Mutating a minibinder against a phytoplasma Lon protease

The target was the proteolytic domain of Lon protease from Aster yellows witches'-broom phytoplasma.

Target sequence: KEKIGSTNGLAYTYFGGDLLPVEVTYYKGKGQLVLTGKLGEVLKESAYTALSFIKANCQNLGIDANIFAENDFHIHLPEAAIPKDGPSAGITIATSLVSAITQKYIKKGLGMTGEITLRGNILAIGGLKEKAIAANRSGLDTIFIPQENLKDIEDIPEEVRNKLNIIPVSNISDVFSQVFVV

Starting binder sequence: GKFTEQEIKEMFQELMPKMVEAFRSGDPRLQDAAFDEFKRKADEVLERNGDEELLKKHAGKIFL

Here is the predicted structure of the unmutated complex.
């Protein structure tokens, strides 16, 4: 189902991979970023990095920069009682932020994983095999992964790899060009 | 034999800092190695003990 402000992140746990949506909304405020879901320090820093990237690139994204001064942004990862950490939700957070800000729907059936830099570059992640298995099990048809993880695709069981449309990306602009319903 | 709860607790007390350190390093190979060890131990606990609630108690964390 198409959603605004909610993007499926790919995660892993003691029982293997899992999907974890990253939810974003915003409301009148004074530029605060609110983070909930029992997030660890690396994940919190990813959220700030994603927000800073978007602020710095408003013109290219078609975003009125005043929105950041006039609103608070809330990022929430469900299963609020379960600790979460790691850097690989960066592009997921960025996508949910842009979706919420621009009110653009995110296409259904997508998942993603990747660490985002301040310049919008996408860095390699761990756990690709388990993440891809979870995406396939959950009925996703497409996942976005870092270009640098192409070497790890052969670790994915052939059955899973053949069912998923795996899209390597190296910059967040390549994600944004493909994920929104136009 | 089954692991005692104390053995499971100690096992994951050792592994959790390794997972955190691997994620803070930003190195996906270290992250994968830590995850493989983590998952291998979790699978062994499930196989020997069959108690998912006990495992979740000591190993429940989501890594992204």
């Amino acid at each position: 189902k198409e959603k605004i402000g909610s993007t499926n992140g790919l995660a892993y746990t003691y029982f293997g991979g899992d999907l974890l949506p990253v939810e974003v909304t915003y409301y009148k405020g004074k530029g605060q970023l609110v983070l909930t879901g029992k997030l660890g320090e690396v994940l919190k820093e990813s959220a700030y990095t994603a927000l800073s990237f978007i602020k710095a690139n408003c013109q290219n994204l078609g975003i009125d920069a005043n929105i950041f001064a006039e609103n608070d942004f809330h990022i929430h990862l469900p299963e609020a009682a379960i600790p979460k950490d790691g850097p690989s939700a960066g592009i997921t957070i960025a996508t949910s932020l842009v979706s919420a800000i621009t009110q653009k729907y995110i296409k259904k059936g997508l998942g993603m994983t990747g660490e985002i830099t301040l310049r919008g570059n996408i860095l390699a992640i761990g756990g690709l095999k388990e993440k891809a298995i979870a995406a396939n099990r959950s009925g996703l048809d497409t996942i976005f992964i870092p270009q640098e993880n192409l070497k790890d695709i052969e670790d994915i069981p052939e059955e899973v790899r053949n069912k998923l449309n795996i899209i390597p990306v190296s910059n967040i602009s390549d994600v944004f060009s493909q994920v929104f319903v136009v | 034999g089954k692991f005692t709860e104390q053995e499971i607790k100690e096992m994951f007390q050792e592994l959790m800092p390794k997972m955190v350190e691997a994620f803070r390093s930003g190195d996906p190979r270290l992250q994968d190695a830590a995850f493989d060890e983590f998952k291998r131990k979790a699978d062994e606990v499930l196989e020997r003990n069959g108690d998912e609630e006990l495992l979740k108690k000591h190993a429940g964390k989501i890594f992204l």

All structures and binding outcomes here were predicted by computation, not measured.

The first variant, p.Ala42Glu, ranked worse than the starting design. Ala42, in the binder's second helix, had rested against the target's Tyr14, and with glutamate there the complex could not be modelled confidently. A longer, charged side chain may have been hard to fit beside that aromatic ring. The starting design remained the baseline.

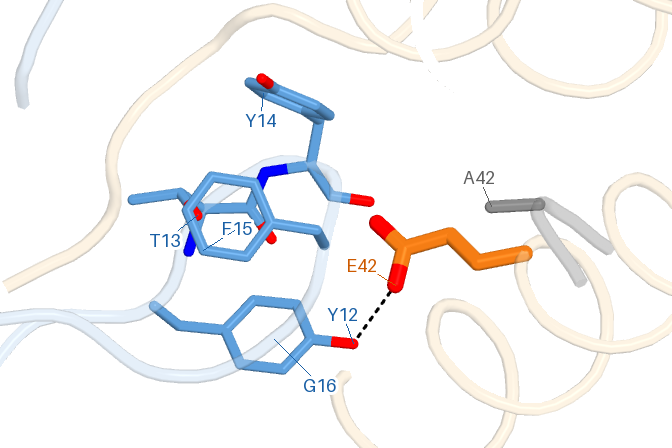
The p.Ala42Glu site near target Tyr12 through Gly16, with the old side chain in gray, the new one in orange and target residues in blue. Throughout, dashed lines are the polar contacts of just the one model drawn; only those that persist from model to model count as bonds in the text.

In the third helix, p.Leu55Ser came out behind in the prediction. Leu55 had also leaned on target Tyr14, and again no reliable arrangement of the complex emerged. Serine is short and polar, so it probably took away nonpolar surface that the ring needed.

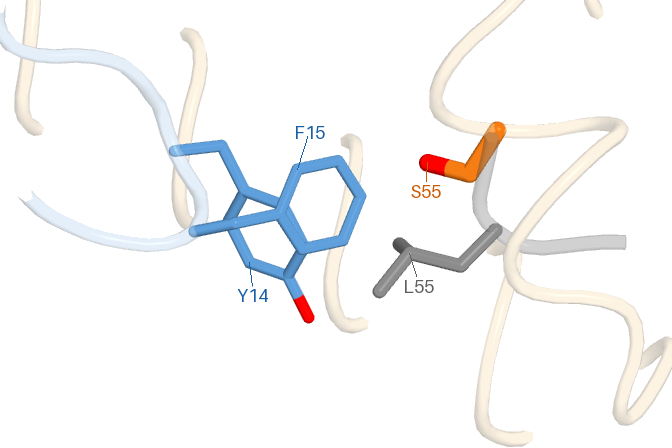
The p.Leu55Ser mutation beside target Tyr14 and Phe15.

The mutation p.Glu37Ala was predicted to be advantageous. Neither residue at this second-helix position made lasting contact with the target, so the contacts did not explain the gain. Alanine favors helices and may have steadied the binder's own fold. This variant became the baseline.

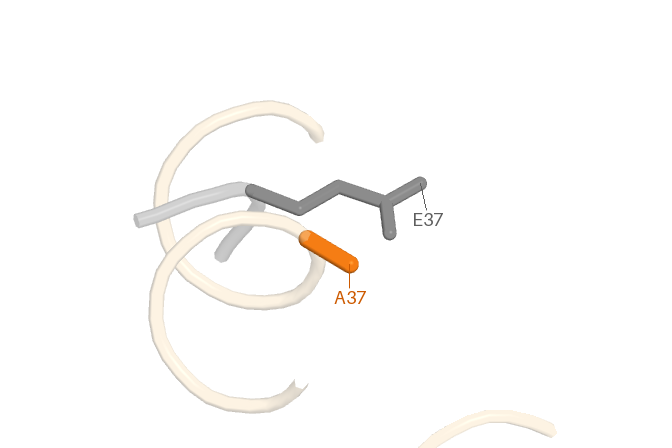
The p.Glu37Ala site, with no target residue close enough to be drawn.

Near the binder's C-terminus, p.Phe63Tyr ranked far worse. Phe63 had lain against target Tyr12 and shared a backbone hydrogen bond with it. In the variant the binding pose shifted, and Tyr63 sat among target Ala11, Thr13, Leu20, Ile82 and Lys84, hydrogen bonding to Asp18 and to the backbone of Pro83 and Asp85. Much of this was the spot normally occupied by binder Ile62, which suggested that the tail had slipped out of register. Binder Phe23 also lost its hold on target Val42, Asp85 and Gly86. The new hydrogen bond apparently could not make up for the rearrangement.

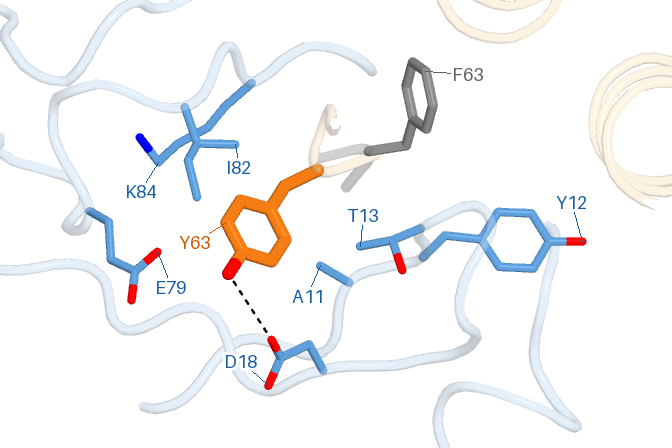
The p.Phe63Tyr mutation with target Ala11, Tyr12, Thr13, Asp18, Glu79, Ile82 and Lys84.

A variant combining p.Arg24His, p.Ala42Ser and p.Leu64Lys came out far behind. In the first helix, Arg24 had touched target Val42 and formed a salt bridge with Glu45, whereas histidine only grazed them. Ser42 kept the contact with target Tyr14. The terminal Leu64 had nestled against target Ala11, Leu20 and Ala89, but in a shifted pose Lys64 lay by Gly126 and lost the backbone bond to Asp85. A charged side chain plausibly suited that pocket poorly, though the loss could not be assigned to any one mutation.

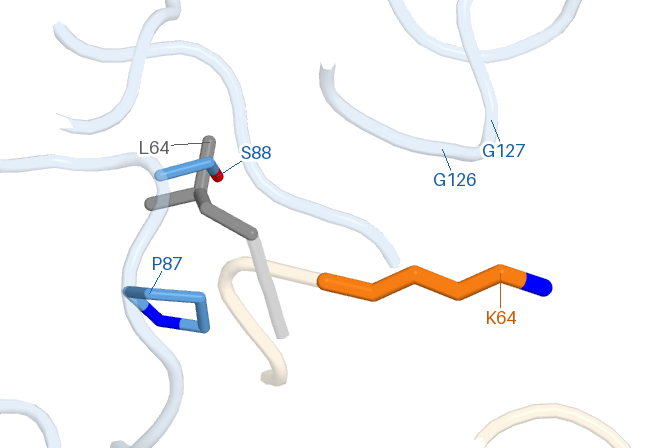
The p.Leu64Lys mutation near target Pro87, Ser88, Gly126 and Gly127, with the old binder laid onto the new pose.

On its own, p.Arg24Lys was predicted to be damaging. Lysine kept the positive charge and the contact with target Val42, but not the salt bridge to Glu45, and neighboring binder Phe23 lost its contacts with target Val42 and Asp85. Charge alone seemed insufficient here. Arginine's longer reach and broad guanidinium group probably engaged the carboxylate better.

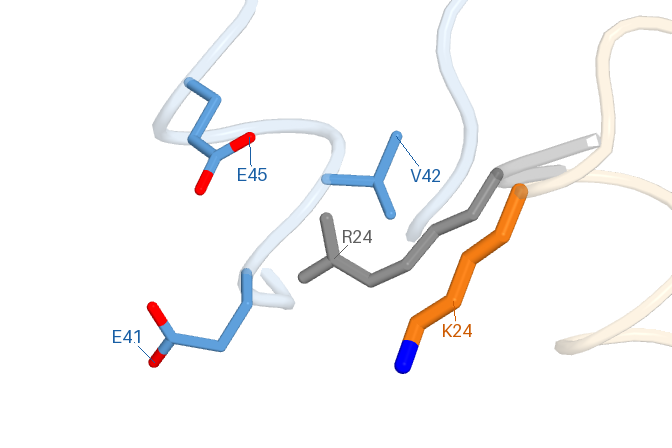
The p.Arg24Lys mutation facing target Glu41, Val42 and Glu45.

The third-helix mutation p.Lys56Thr also ranked worse. Lys56 had only brushed target Tyr14, and threonine was just as marginal against Phe15 and Ile82. The more telling changes were distant, as binder Phe23 and Arg24 let go of target Val42 and the Glu45 salt bridge disappeared. Threonine's branched side chain is less comfortable in a helix and may have altered how the binder sat, but the local contacts offered little explanation.

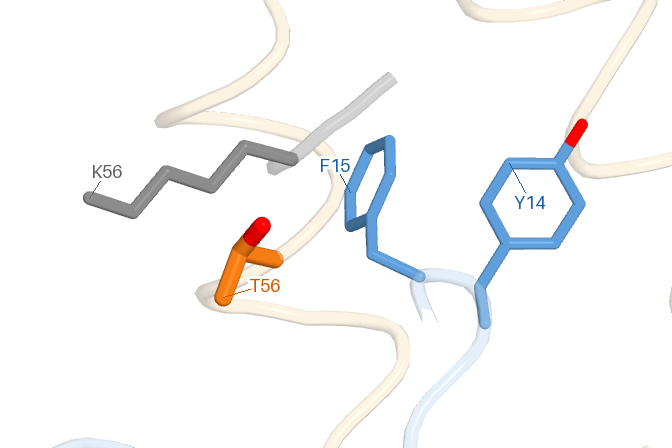
The p.Lys56Thr mutation near target Tyr14 and Phe15.

With p.Arg24Glu, the design came out behind the baseline. The salt bridge to target Glu45 was gone, and only a faint contact with Val42 remained. Placing a negative charge near target Glu41 and Glu45 may have added repulsion, although the lysine result showed that losing arginine was costly even without it.

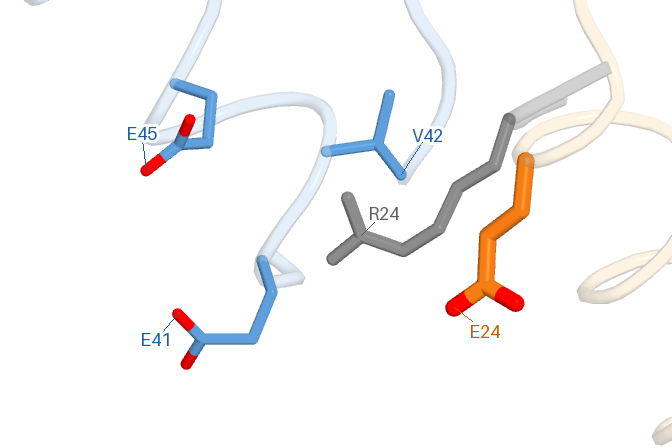
The p.Arg24Glu mutation opposite target Glu41, Val42 and Glu45.

Together, p.Arg24Tyr, p.Phe38Tyr and p.Ala42Val were predicted to be damaging. Tyr24 still reached target Val42 but could not form the salt bridge. In the second helix, Tyr38 and Val42 of the binder both touched target Tyr14, as their predecessors had. Binder Glu52 gained a hydrogen bond to that tyrosine, while binder Gln31 lost its bond to the backbone of target Gly126. The result fitted the other replacements of Arg24, leaving the effects at positions 38 and 42 unresolved.

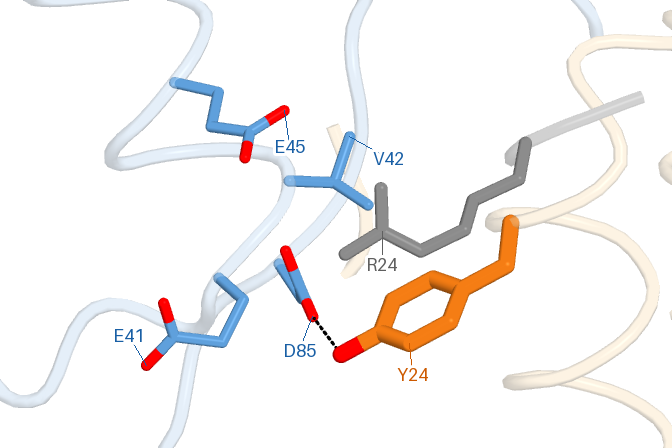
The p.Arg24Tyr mutation with target Glu41, Val42, Glu45 and Asp85.

The variant p.Ala59Leu ranked far worse. Ala59, in the third helix, had sat against target Tyr14, yet the larger leucine made no persistent target contact. The binder also lost the Arg24 salt bridge, the Gln31 hydrogen bond and the contact of Ile62 with target Leu20. The likely reading was that this space had room for little more than a methyl group, and extra bulk disturbed the fit across the interface.

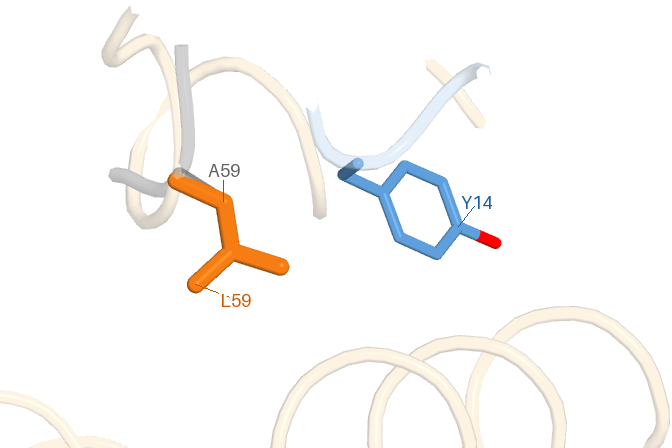
The p.Ala59Leu mutation next to target Tyr14.

The combination of p.Asp32Ala, p.Phe35Tyr and p.Leu64Phe was predicted to be strongly damaging. In the baseline, binder Asp32 had hydrogen bonded to the backbone of target Gly127, Phe35 had covered target Tyr12 and Thr13, and Leu64 had occupied the pocket by target Ala89. The variant gave no trustworthy model of the complex. A missing hydrogen bond acceptor, an added hydroxyl or an oversized terminal ring could each have been responsible.

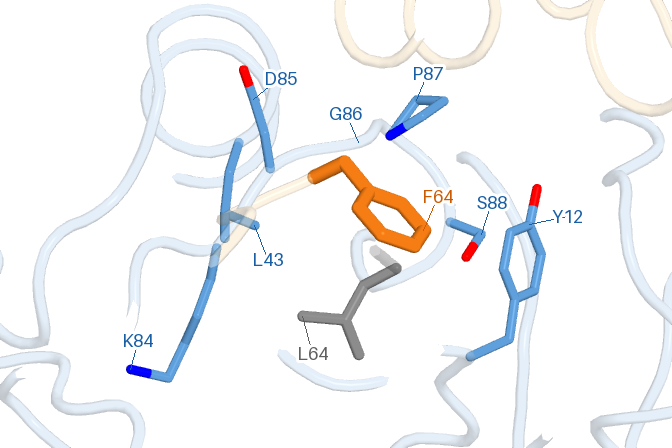
The p.Leu64Phe mutation among target Tyr12, Leu43 and Lys84 through Ser88, with the variant laid onto the earlier design's pose.

In the first helix, p.Phe23Trp came out behind in the prediction. Phe23 had fitted against target Val42 and the loop residues Asp85, Gly86 and Pro87, while tryptophan met Tyr12 instead. The Arg24 salt bridge was lost too, as were the contacts of binder Ala42 and Ala59 with target Tyr14. The larger indole ring probably could not settle where the phenyl ring had.

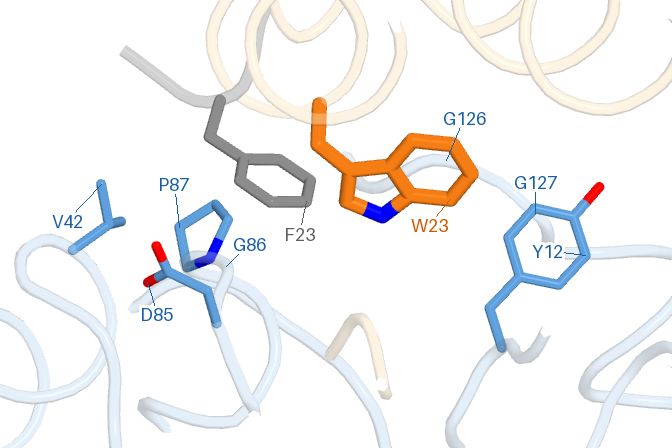
The p.Phe23Trp mutation with target Tyr12, Val42, Asp85, Gly86, Pro87, Gly126 and Gly127.

At the C-terminus, p.Leu64Gln ranked far better. Glutamine preserved leucine's contacts with target Ala11, Leu20 and Ala89 and its backbone bonds to Asp85 and Ser88. Its side chain added hydrogen bonds to Ser88 and to the target backbone at Asp85, Gly86, Ser88 and Ala89. The pocket thus appeared to have nonpolar walls and a polar lining, both of which suited a neutral amide on a short carbon chain. This variant, still carrying p.Glu37Ala, became the baseline.

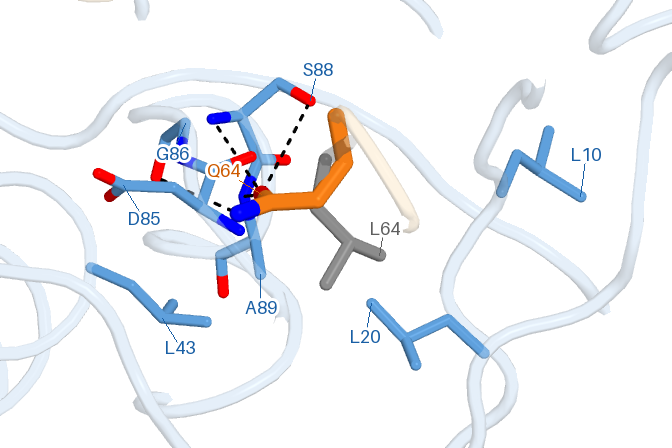
The p.Leu64Gln mutation amid target Leu10, Leu20, Leu43, Asp85, Gly86, Ser88 and Ala89.

A variant with p.Phe23Leu, p.Ala42Asn and p.Ile62Pro came out far behind, and its placement on the target was uncertain. Binder Ile62 had touched target Leu20, Ile82 and Lys84 and made backbone hydrogen bonds with Pro83 and Asp85. Proline lacks a backbone NH and restricts the chain, so it may have broken that pairing. However, the ring at position 23 and the small residue beside target Tyr14 were replaced too, so the cause stayed open.

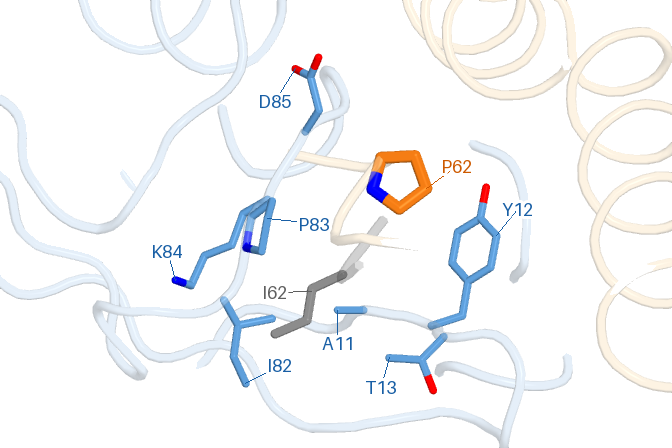
The p.Ile62Pro mutation near target Ala11 through Thr13 and Ile82 through Asp85, with the variant laid onto the earlier design's pose.

Combining p.Lys61Tyr, p.Ile62Lys and p.Gln64Leu was predicted to be advantageous. In the binder's tail, Lys61 had only skimmed the target, whereas Tyr61 rested on Pro83. Lys62 kept isoleucine's backbone bonds and its contacts with target Leu20 and Ile82, while also touching Thr13 and forming salt bridges with Asp18 and Glu79. Lysine seemed well matched to this site, with a nonpolar stem and a charged tip. Returning to Leu64 gave up glutamine's side-chain hydrogen bonds. Since leucine had ranked well below glutamine in the direct comparison, the gain probably came from position 61, position 62 or both. This variant became the baseline.

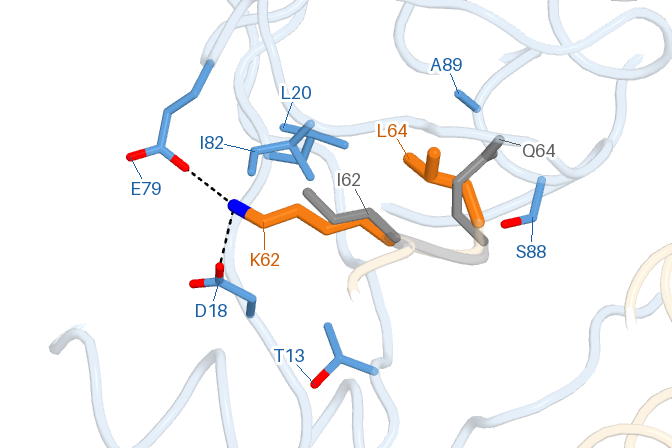
The p.Gln64Leu and p.Ile62Lys mutations with target Thr13, Asp18, Leu20, Glu79, Ile82, Ser88 and Ala89.

That last variant was the best overall. It differed from the start by p.Glu37Ala, p.Lys61Tyr and p.Ile62Lys, ranked far better than it, and had a confidently predicted interface.

Final binder sequence: GKFTEQEIKEMFQELMPKMVEAFRSGDPRLQDAAFDAFKRKADEVLERNGDEELLKKHAGYKFL

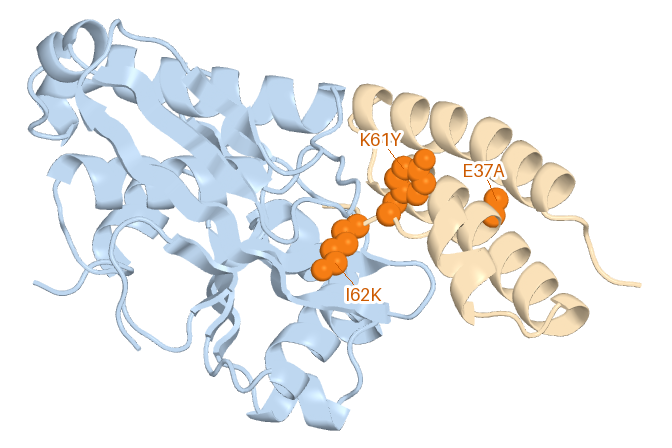
The whole final complex, with the target in pale blue, the binder in pale orange and the side chains that differ from the start as orange spheres.

For this target, the predictions favored a binder tail whose backbone paired with target Tyr12, Pro83, Asp85 and Ser88. They favored phenylalanine at binder position 63 and, as a pair, tyrosine at 61 against target Pro83 and lysine at 62 reaching target Asp18 and Glu79. Position 64 accepted leucine but preferred glutamine when tested alone, and glutamine was never tried alongside Tyr61 and Lys62.

On the helices, the predictions favored a close nonpolar fit around target Tyr14, with alanine at binder positions 42 and 59, leucine at 55, and Phe35 and Phe38 retained. They also favored Phe23 against the target's Asp85 to Pro87 loop and Arg24 paired with target Glu45, while binder Gln31 and Asp32 bonded to the backbone of target Gly126 and Gly127. They argued against extra bulk at 23 or 59, a negative charge at 42, serine at 55, threonine at 56, tyrosine at 63 and every tested replacement of Arg24.